Q: An aspartate on a helix of ScmD, a SynChlorMet cassette protein from Marinilabiliaceae, faces the CDR2 loop of a nanobody. These are the sequences.

Target: MDVSLVYRKNERFVEKAIGEEKVLVPLTDNVADMNKVYNLNEVASFIYDAIDGVKSMADLKSVLLENYEVTEEVALNDIKYFITDMVDKGVLSIKS

Starting nanobody: EVQLVESGGGLVQAGGSLRLSCVASGIDFDNSFRAWYRQPPGNERDWVATIARSNIQYADSVKGRFTVSRDNAKNTLYLQMNSLEPEDTATYYCWDLFEDIWGQGTLVTVSS

This is the structural model for those sequences.
């Protein structure tokens, strides 16, 4: 029953770091669509940077727990909501 | 209690169609992330399709043949399977990310 979901980033989105936060900008034919910019706060930016097409949900949880003082439940929920939001927006997709 | 129950599987000839249902209880579709997986006989479980809120993604092997939909009033996720091939033979499972639960599965057999 152990299905390990792995996510990949959509290369259509370019990222720009602004301090500890990040902005994601979609490109269509290499033209930035500045009307559909997505902002990532510090924690969201951290999770996004940890996604490498290899880390599972459990791996992401472990990385978050090593870097933030949060409970296991809070970390996992934050990752679930982030993943759901990013997949809904087409920023992430299922690799496997 | 939280559970997912799949139904609608059966025996169908190649080229045929089936619609699978996944009825959820104890969880709703708000902020939902649900998926269809399948496990062919003697093989590992493979991803088929995902619905994250309103965005639906499909595995390449099923694009154009399978369609995901849902009925919020019935708390039910559907998988419409058309142009079925023998390679689609598998037990089909519904999964929810937030509760990390699986249904018990429904068997689909596609004969040549």
């Amino acid at each position: 029953m152990d299905v390990s979901l792995v996510y990949r980033k959509n290369e259509r989105f370019v990222e720009k770091a602004i301090g500890e936060e990040k902005v994601l900008v979609p490109l269509t034919d290499n033209v930035a669509d500045m009307n559909k910019v997505y902002n990532l706060n510090e924690v969201a930016s951290f999770i996004y940077d940890a996604i490498d097409g290899v880390k599972s949900m459990a791996d992401l949880k472990s990385v978050l727990l090593e870097n933030y003082e949060v409970t296991e439940e809070v970390a996992l929920n934050d990752i679930k909501y982030f993943i759901t939001d990013m997949v809904d927006k087409g920023v992430l997709s299922i690799k496997s | 209690e939280v559970q997912l129950v799949e139904s609608g599987g059966g025996l169908v000839q190649a080229g045929g169609s089936l619609r699978l249902s996944c009825v959820a209880s104890g969880i709703d579709f708000d902020n939902s992330f649900r998926a269809w997986y399948r496990q062919p006989p003697g093989n590992e479980r493979d991803w088929v399709a995902t619905i994250a809120r309103s965005n639906i993604q499909y595995a390449d092997s099923v694009k154009g043949r399978f369609t995901v939909s849902r009925d919020n009033a019935k708390n039910t996720l559907y998988l419409q399977m058309n142009s079925l091939e023998p390679e689609d033979t598998a037990t089909y499972y519904c999964w929810d990310l937030f509760e990390d639960i699986w249904g018990q599965g429904t068997l689909v057999t596609v004969s040549s």

How do they meet?

A: All structures and binding effects here are computed predictions, not laboratory measurements. That aspartate is the target's D88. The nanobody covers its helix from K80 onward, a neighboring strand from L92 to I94, and the target's N-terminal end. Numbering is sequential along each chain, with no antibody scheme. Each candidate makes swaps in the reference, the best nanobody so far.

Q: Binder F33 and A52 touch target V87, F33 also touches T84, and binder L97 meets target M57 and K80. Is the predicted effect of F33L/A52T/L97K on affinity positive, negative, or null?

A: Strongly negative. No reliable pose emerges. A lysine beside target K80 may be repelled, but the three swaps cannot be separated.

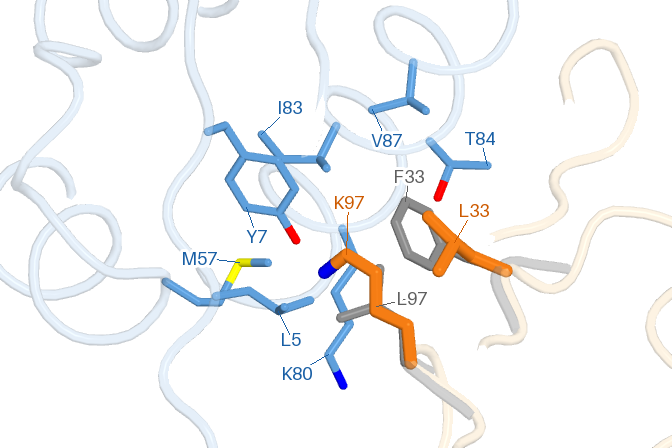
F33L and L97K overlaid on the reference pose near target M57, K80 and V87, with old side chains gray, new ones orange and target residues blue. Throughout, dashed lines are the polar contacts of just the one model drawn; only those that persist from model to model count as bonds in the text.

Q: Binder R53 lies against target T84 and forms salt bridges with D85 and D88. Is R53Q predicted to bind more tightly or more loosely?

A: Much more loosely, with no dependable placement. Glutamine can hydrogen-bond but has no charge, so this acidic patch probably needs a positive partner.

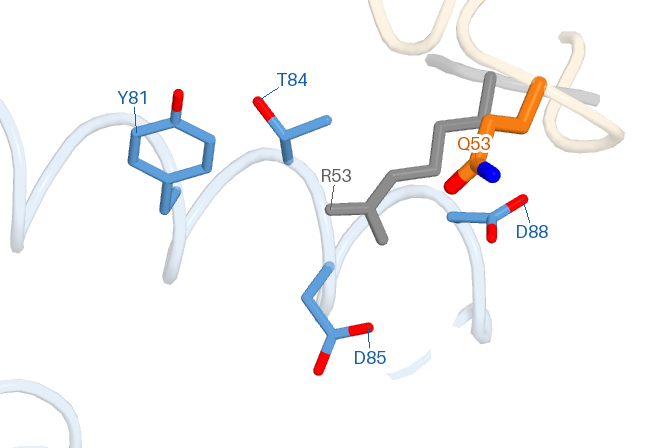
R53Q overlaid on the reference pose near target T84, D85 and D88.

Q: Binder S32 grazes target T84, and A52 touches target V87. Binder F98 rests on target K80, Y81 and T84, its backbone hydrogen-bonding to K80. Is S32D/A52V/F98W predicted to be better, worse, or the same?

A: Worse. D32 finds no lasting contact, V52 adds target T84 and D88, and W98 leaves T84. Binder Y37 and W95 pick up target D2, but R53 packs less against the helix and S54 loses its backbone bond to target D88. The extra bulk may displace CDR2.

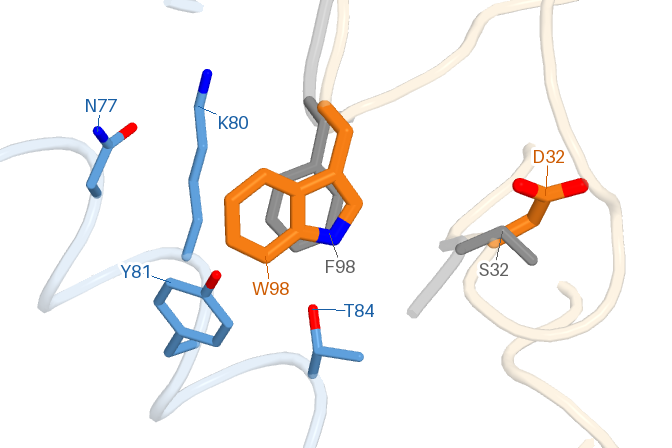
F98W and S32D near target K80, Y81 and T84.

Q: Binder L97 and F98 flank target K80, reaching M57 and Y81 respectively. Would L97Y/F98W be a predicted gain or loss?

A: A loss. Y97 hydrogen-bonds to target Y7 and reaches I83, and W98 hydrogen-bonds to target T84. However, binder W47 and Q57 lose their hold on target I94, and R53 stops packing on target D85. The larger rings may shift the nanobody, costing more elsewhere than they gain locally.

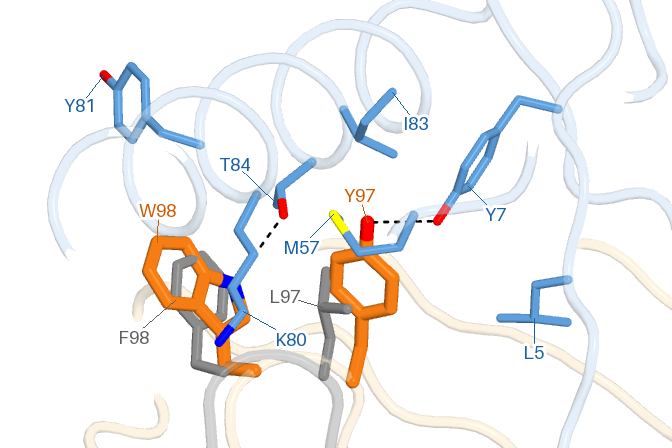
L97Y and F98W near target Y7, K80, I83 and T84.

Q: Binder A52 sits against target V87. Should A52E bind worse than the reference?

A: Yes, far worse by prediction, and its pose is uncertain. Glutamate likely crowds a small space while bringing negative charge near target D88.

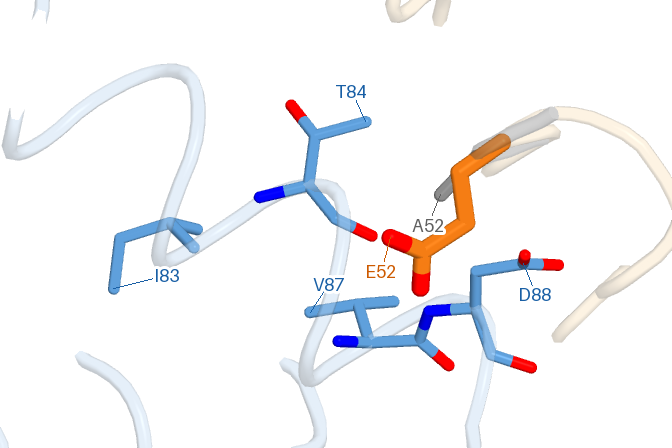
A52E overlaid on the reference pose near target T84, V87 and D88.

Q: Binder A52 touches target V87, R53 pairs with target D85 and D88, and S54 bonds to D88 through both side chain and backbone. Which way does predicted affinity move with A52L/R53K/S54P?

A: Sharply downward, without a credible pose. Lysine keeps the charge, but leucine adds bulk and proline has neither a hydroxyl nor a backbone NH. Any of the three could contribute.

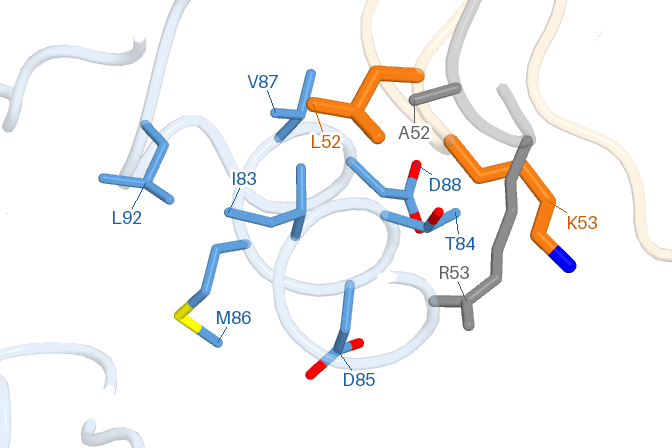
R53K and A52L overlaid on the reference pose near target D85, V87 and D88.

Q: Binder S54 holds target D88, while L97 contacts target M57 and K80. What is the predicted effect of S54V/L97Y?

A: Strongly negative, and the binding geometry is unresolved. Valine lacks the hydroxyl that suits a carboxylate, though the tyrosine may share the blame.

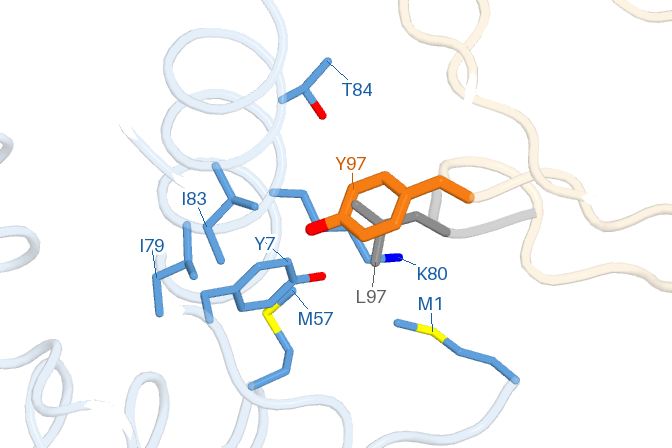
L97Y near target Y7, M57, K80 and I83.

Q: Binder A52 meets target V87, L97 meets target M57 and K80, and F98 covers target K80, Y81 and T84. Is A52R/L97Y/F98D tighter or looser in the predictions?

A: Far looser, with no settled pose. Arginine may not fit at 52, and aspartate gives up the broad nonpolar face at 98.

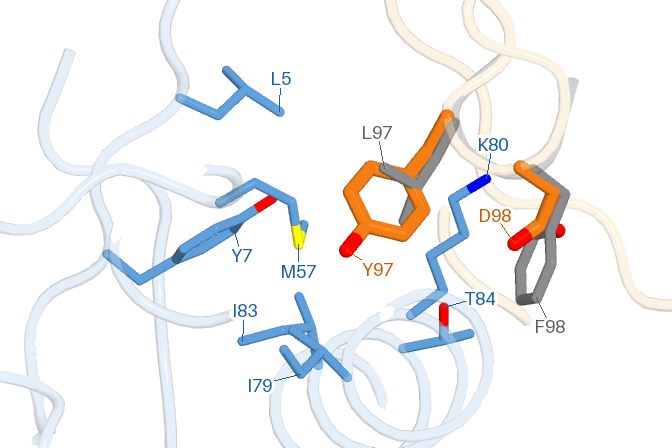
L97Y and F98D overlaid on the reference pose near target M57, K80 and T84.

Q: Binder A52 and S54 engage target V87 and D88, and F98 lies by target K80 and Y81. Does A52V/S54T/F98W come out better, worse, or the same?

A: Worse, by prediction, and no pose is trustworthy. Threonine keeps a hydroxyl, but all three side chains grow, which may overfill the interface.

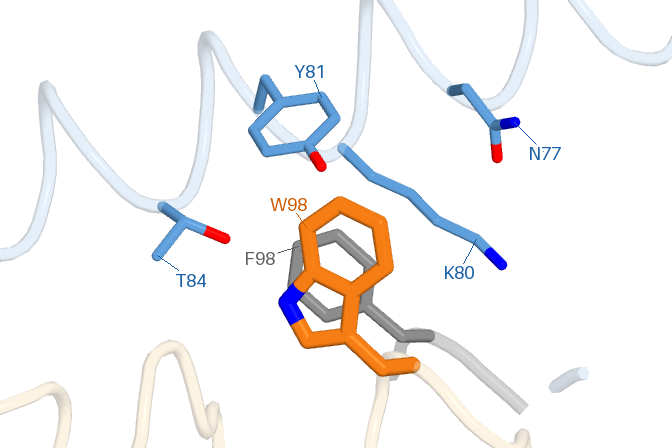
F98W near target K80, Y81 and T84.

Q: Binder F33 rests on target T84 and V87, S54 bonds to target D88, and F98 rests on target K80 and Y81. Would F33Y/S54G/F98W be a modelled gain or loss?

A: A large loss, leaving the placement unclear. Glycine removes the hydroxyl that holds D88, a plausible cause, although neither aromatic swap is isolated.

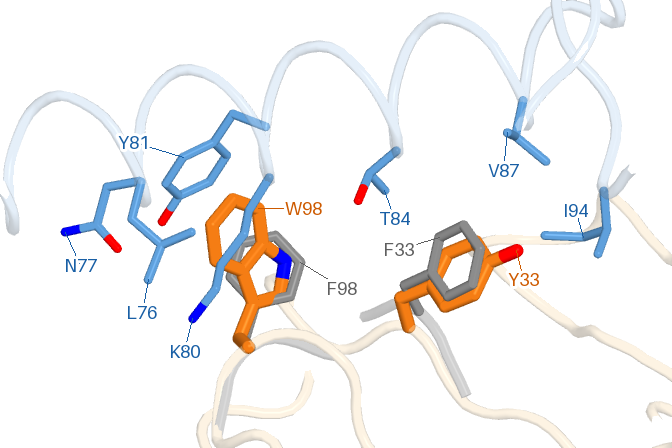
F33Y and F98W overlaid on the reference pose near target K80, Y81, T84 and V87.

Q: Binder S54 bonds to target D88, and N55 lies against target V87 and D88. Should S54V/N55D bind worse?

A: Yes, it is predicted to be far worse, with no convincing pose. Together the swaps remove a hydrogen-bond donor and put an acid beside D88, probably a poor welcome for a carboxylate.

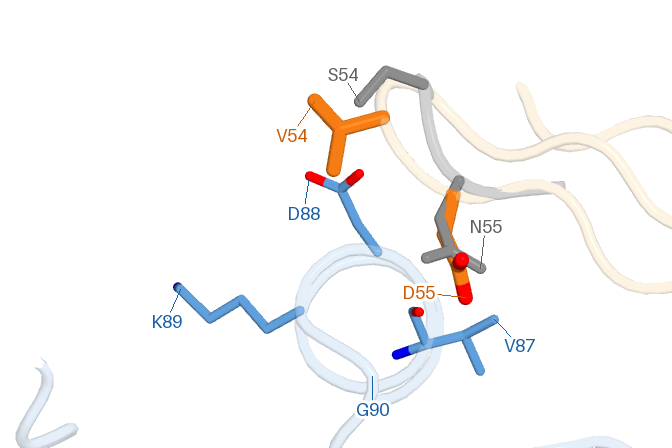
N55D and S54V overlaid on the reference pose near target V87 and D88.

Q: Binder S32 only brushes target T84. Which way does predicted affinity move with S32P?

A: Upward, and this candidate becomes the reference. P32 settles against T84, and binder A52 now also touches target D88. Proline offers a small nonpolar surface and may stiffen CDR1 in a suitable shape.

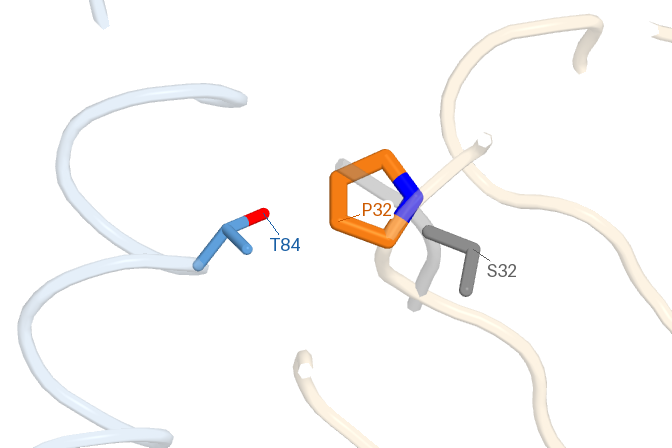
S32P beside target T84.

Q: Binder D28 and F29 have no lasting target contacts, while F33 now touches target I83, T84 and V87. What is the predicted effect of D28T/F29G/F33Y?

A: Positive, so all three carry forward. T28 and G29 make no stable contact. Y33 keeps T84 and V87, leaves I83, and hydrogen-bonds to target Y7. Binder T50 reaches target I94 and L97 gains a backbone bond to target K80, while R53 leaves target T84. The added hydroxyl is an attractive explanation, but loop reshaping could also matter.

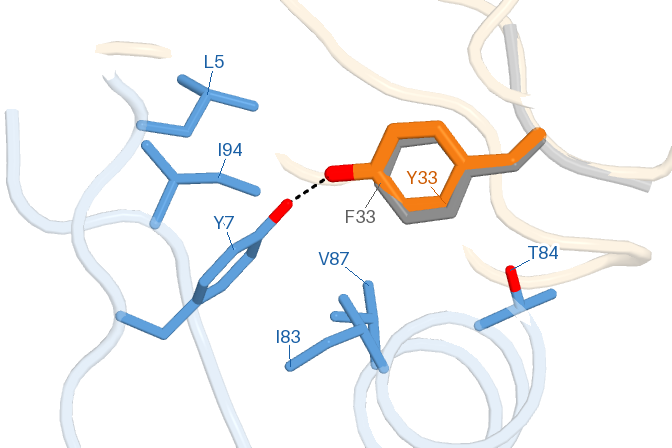
F33Y near target Y7, T84 and V87.

Q: Binder N31 and R34 make no persistent contact with the target. Is N31P/R34M predicted to be tighter or looser?

A: Tighter, and it becomes the reference. Neither new residue engages the target. Binder R53 regains target T84, while P32 loses it and Y37 loses target L5. These contacts do not explain the gain, which might come from the shape of CDR1.

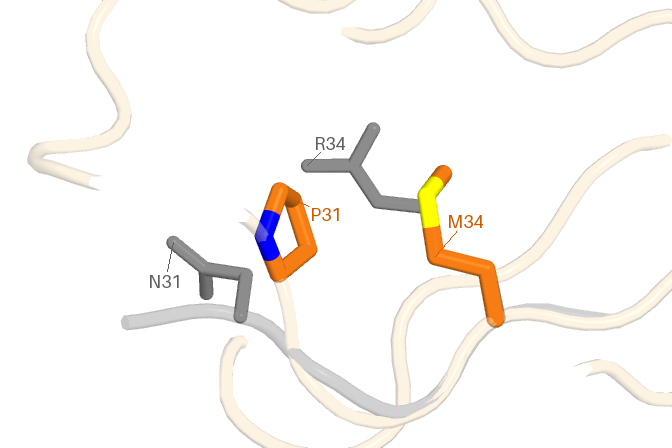
N31P and R34M, with no target residue close enough to draw.

Q: Binder Q57 touches target V87 and S93 and hydrogen-bonds to the backbone of target L92 and I94. Binder L97 and F98 grip target K80, also touching M57 and Y81. Is Q57I/L97I/F98I predicted to be better, worse, or the same?

A: Much worse, and it has no reliable pose. Isoleucine cannot replace the amide's bonds to the strand, and its branching may fit CDR3 poorly.

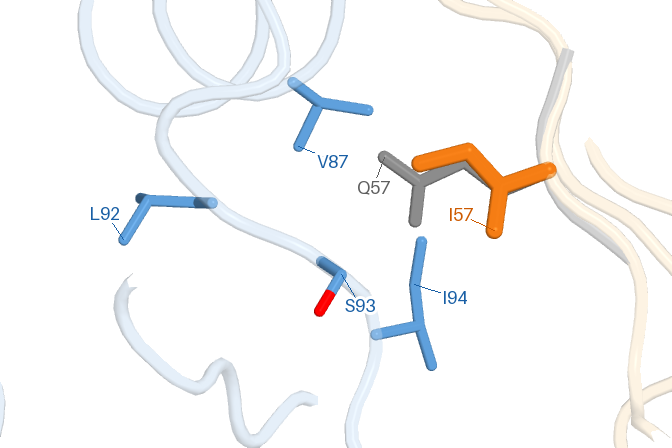
Q57I overlaid on the reference pose near target L92, S93 and I94.

Q: Binder A52 now touches target V87 and D88. Would A52V alone be a predicted gain or loss?

A: A loss. V52 and binder F98 both gain target T84, but R53 loses T84 and its salt bridge to target D85, and S54 loses its backbone bond to target D88. Even this modest enlargement appears to push CDR2 off its polar partners, consistent with the other candidates enlarged at 52.

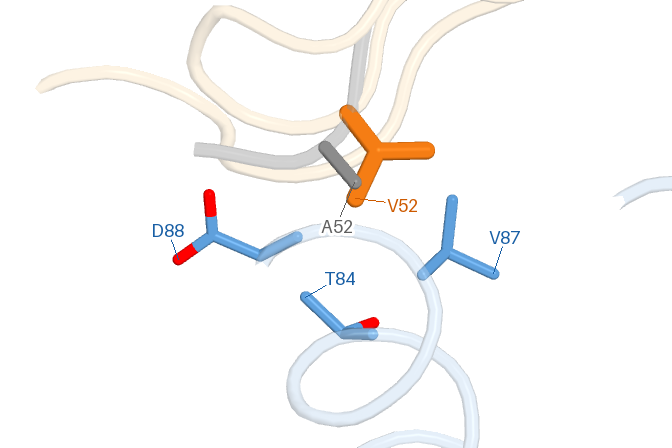
A52V near target T84, V87 and D88.

Q: Binder Y33 bonds to target Y7 and rests on T84 and V87. Binder N55 bonds to the backbone of target V87 and, through its own backbone, to D88. Should Y33F/N55S bind worse?

A: Yes, far worse in the predictions. F33 keeps its packing and S55 keeps D88, but the bonds to Y7 and V87 vanish. Binder S54 also loses both bonds to D88, though Y37 regains target L5. The polar network seems interdependent, and neither swap can be singled out.

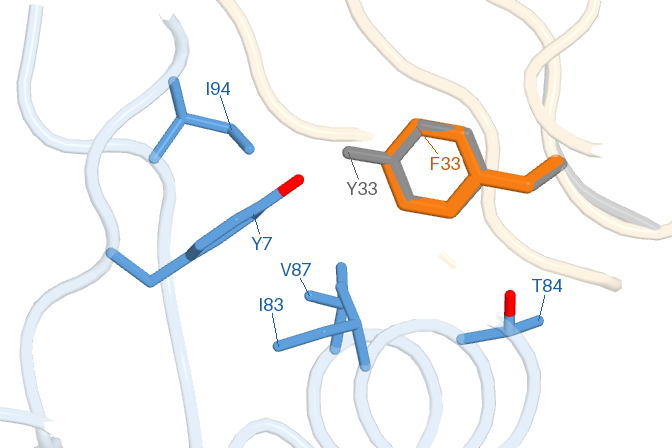
Y33F near target Y7, T84 and V87.

Q: Binder W95 lies against target M1 and L5. Which way does predicted affinity move with W95P?

A: Steeply downward, with no dependable pose. Proline removes a large hydrophobic surface and may also distort the base of CDR3.

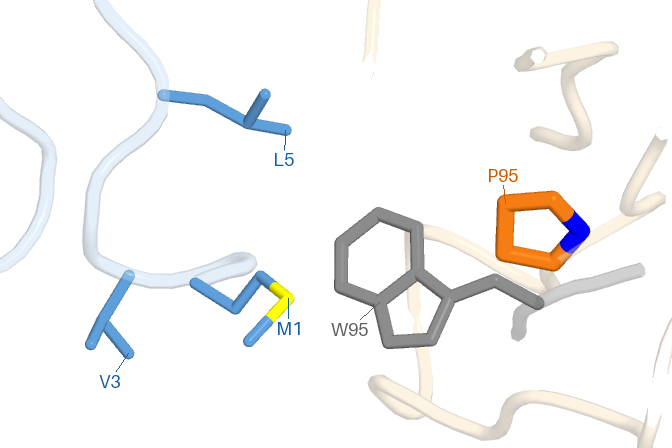
W95P overlaid on the reference pose near target M1, V3 and L5.

Q: Which design is best overall?

A: The one carrying D28T/F29G/N31P/S32P/F33Y/R34M. It is predicted to bind far better than the start, with a confidently modelled interface.

Final nanobody: EVQLVESGGGLVQAGGSLRLSCVASGITGDPPYMAWYRQPPGNERDWVATIARSNIQYADSVKGRFTVSRDNAKNTLYLQMNSLEPEDTATYYCWDLFEDIWGQGTLVTVSS

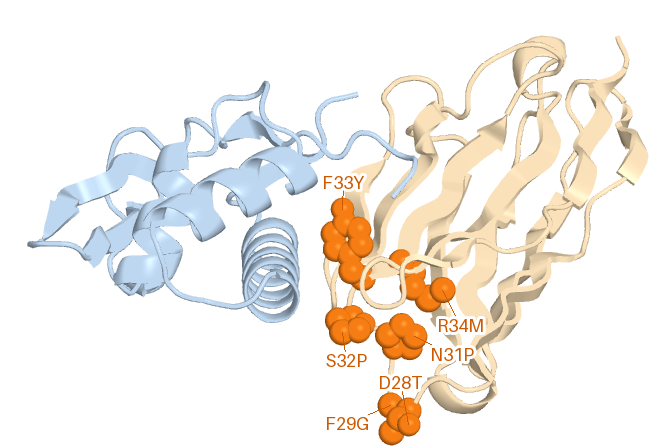
The final complex, with the target pale blue, the binder pale orange and side chains that differ from the start as orange spheres.

Q: What does this target want from a binder?

A: The predictions favor a compact, polar CDR2 against the helix: a small A52 by target V87, a positive R53 by target D85 and D88, and hydrogen-bond donors S54 and N55 around D88. The binder's Q57 amide pairs with the target strand, beside W47 and T50 on target I94.

They also favor nonpolar cover from binder L97 and F98 around target K80, and from W95, Y37 and W102 over the target's N-terminal end. In CDR1 they favor proline at 32 and, with less certain individual credit, a tyrosine at 33 that reaches target Y7.

They disfavor bulk at binder position 52, losing the charge at 53 or the tryptophan at 95, and placing acids beside target D88. Every candidate that replaces binder S54, L97 or F98 is predicted to bind worse, though always with several swaps at once. Extra contacts appear not to pay when they disturb the existing hydrogen bonds and salt bridges.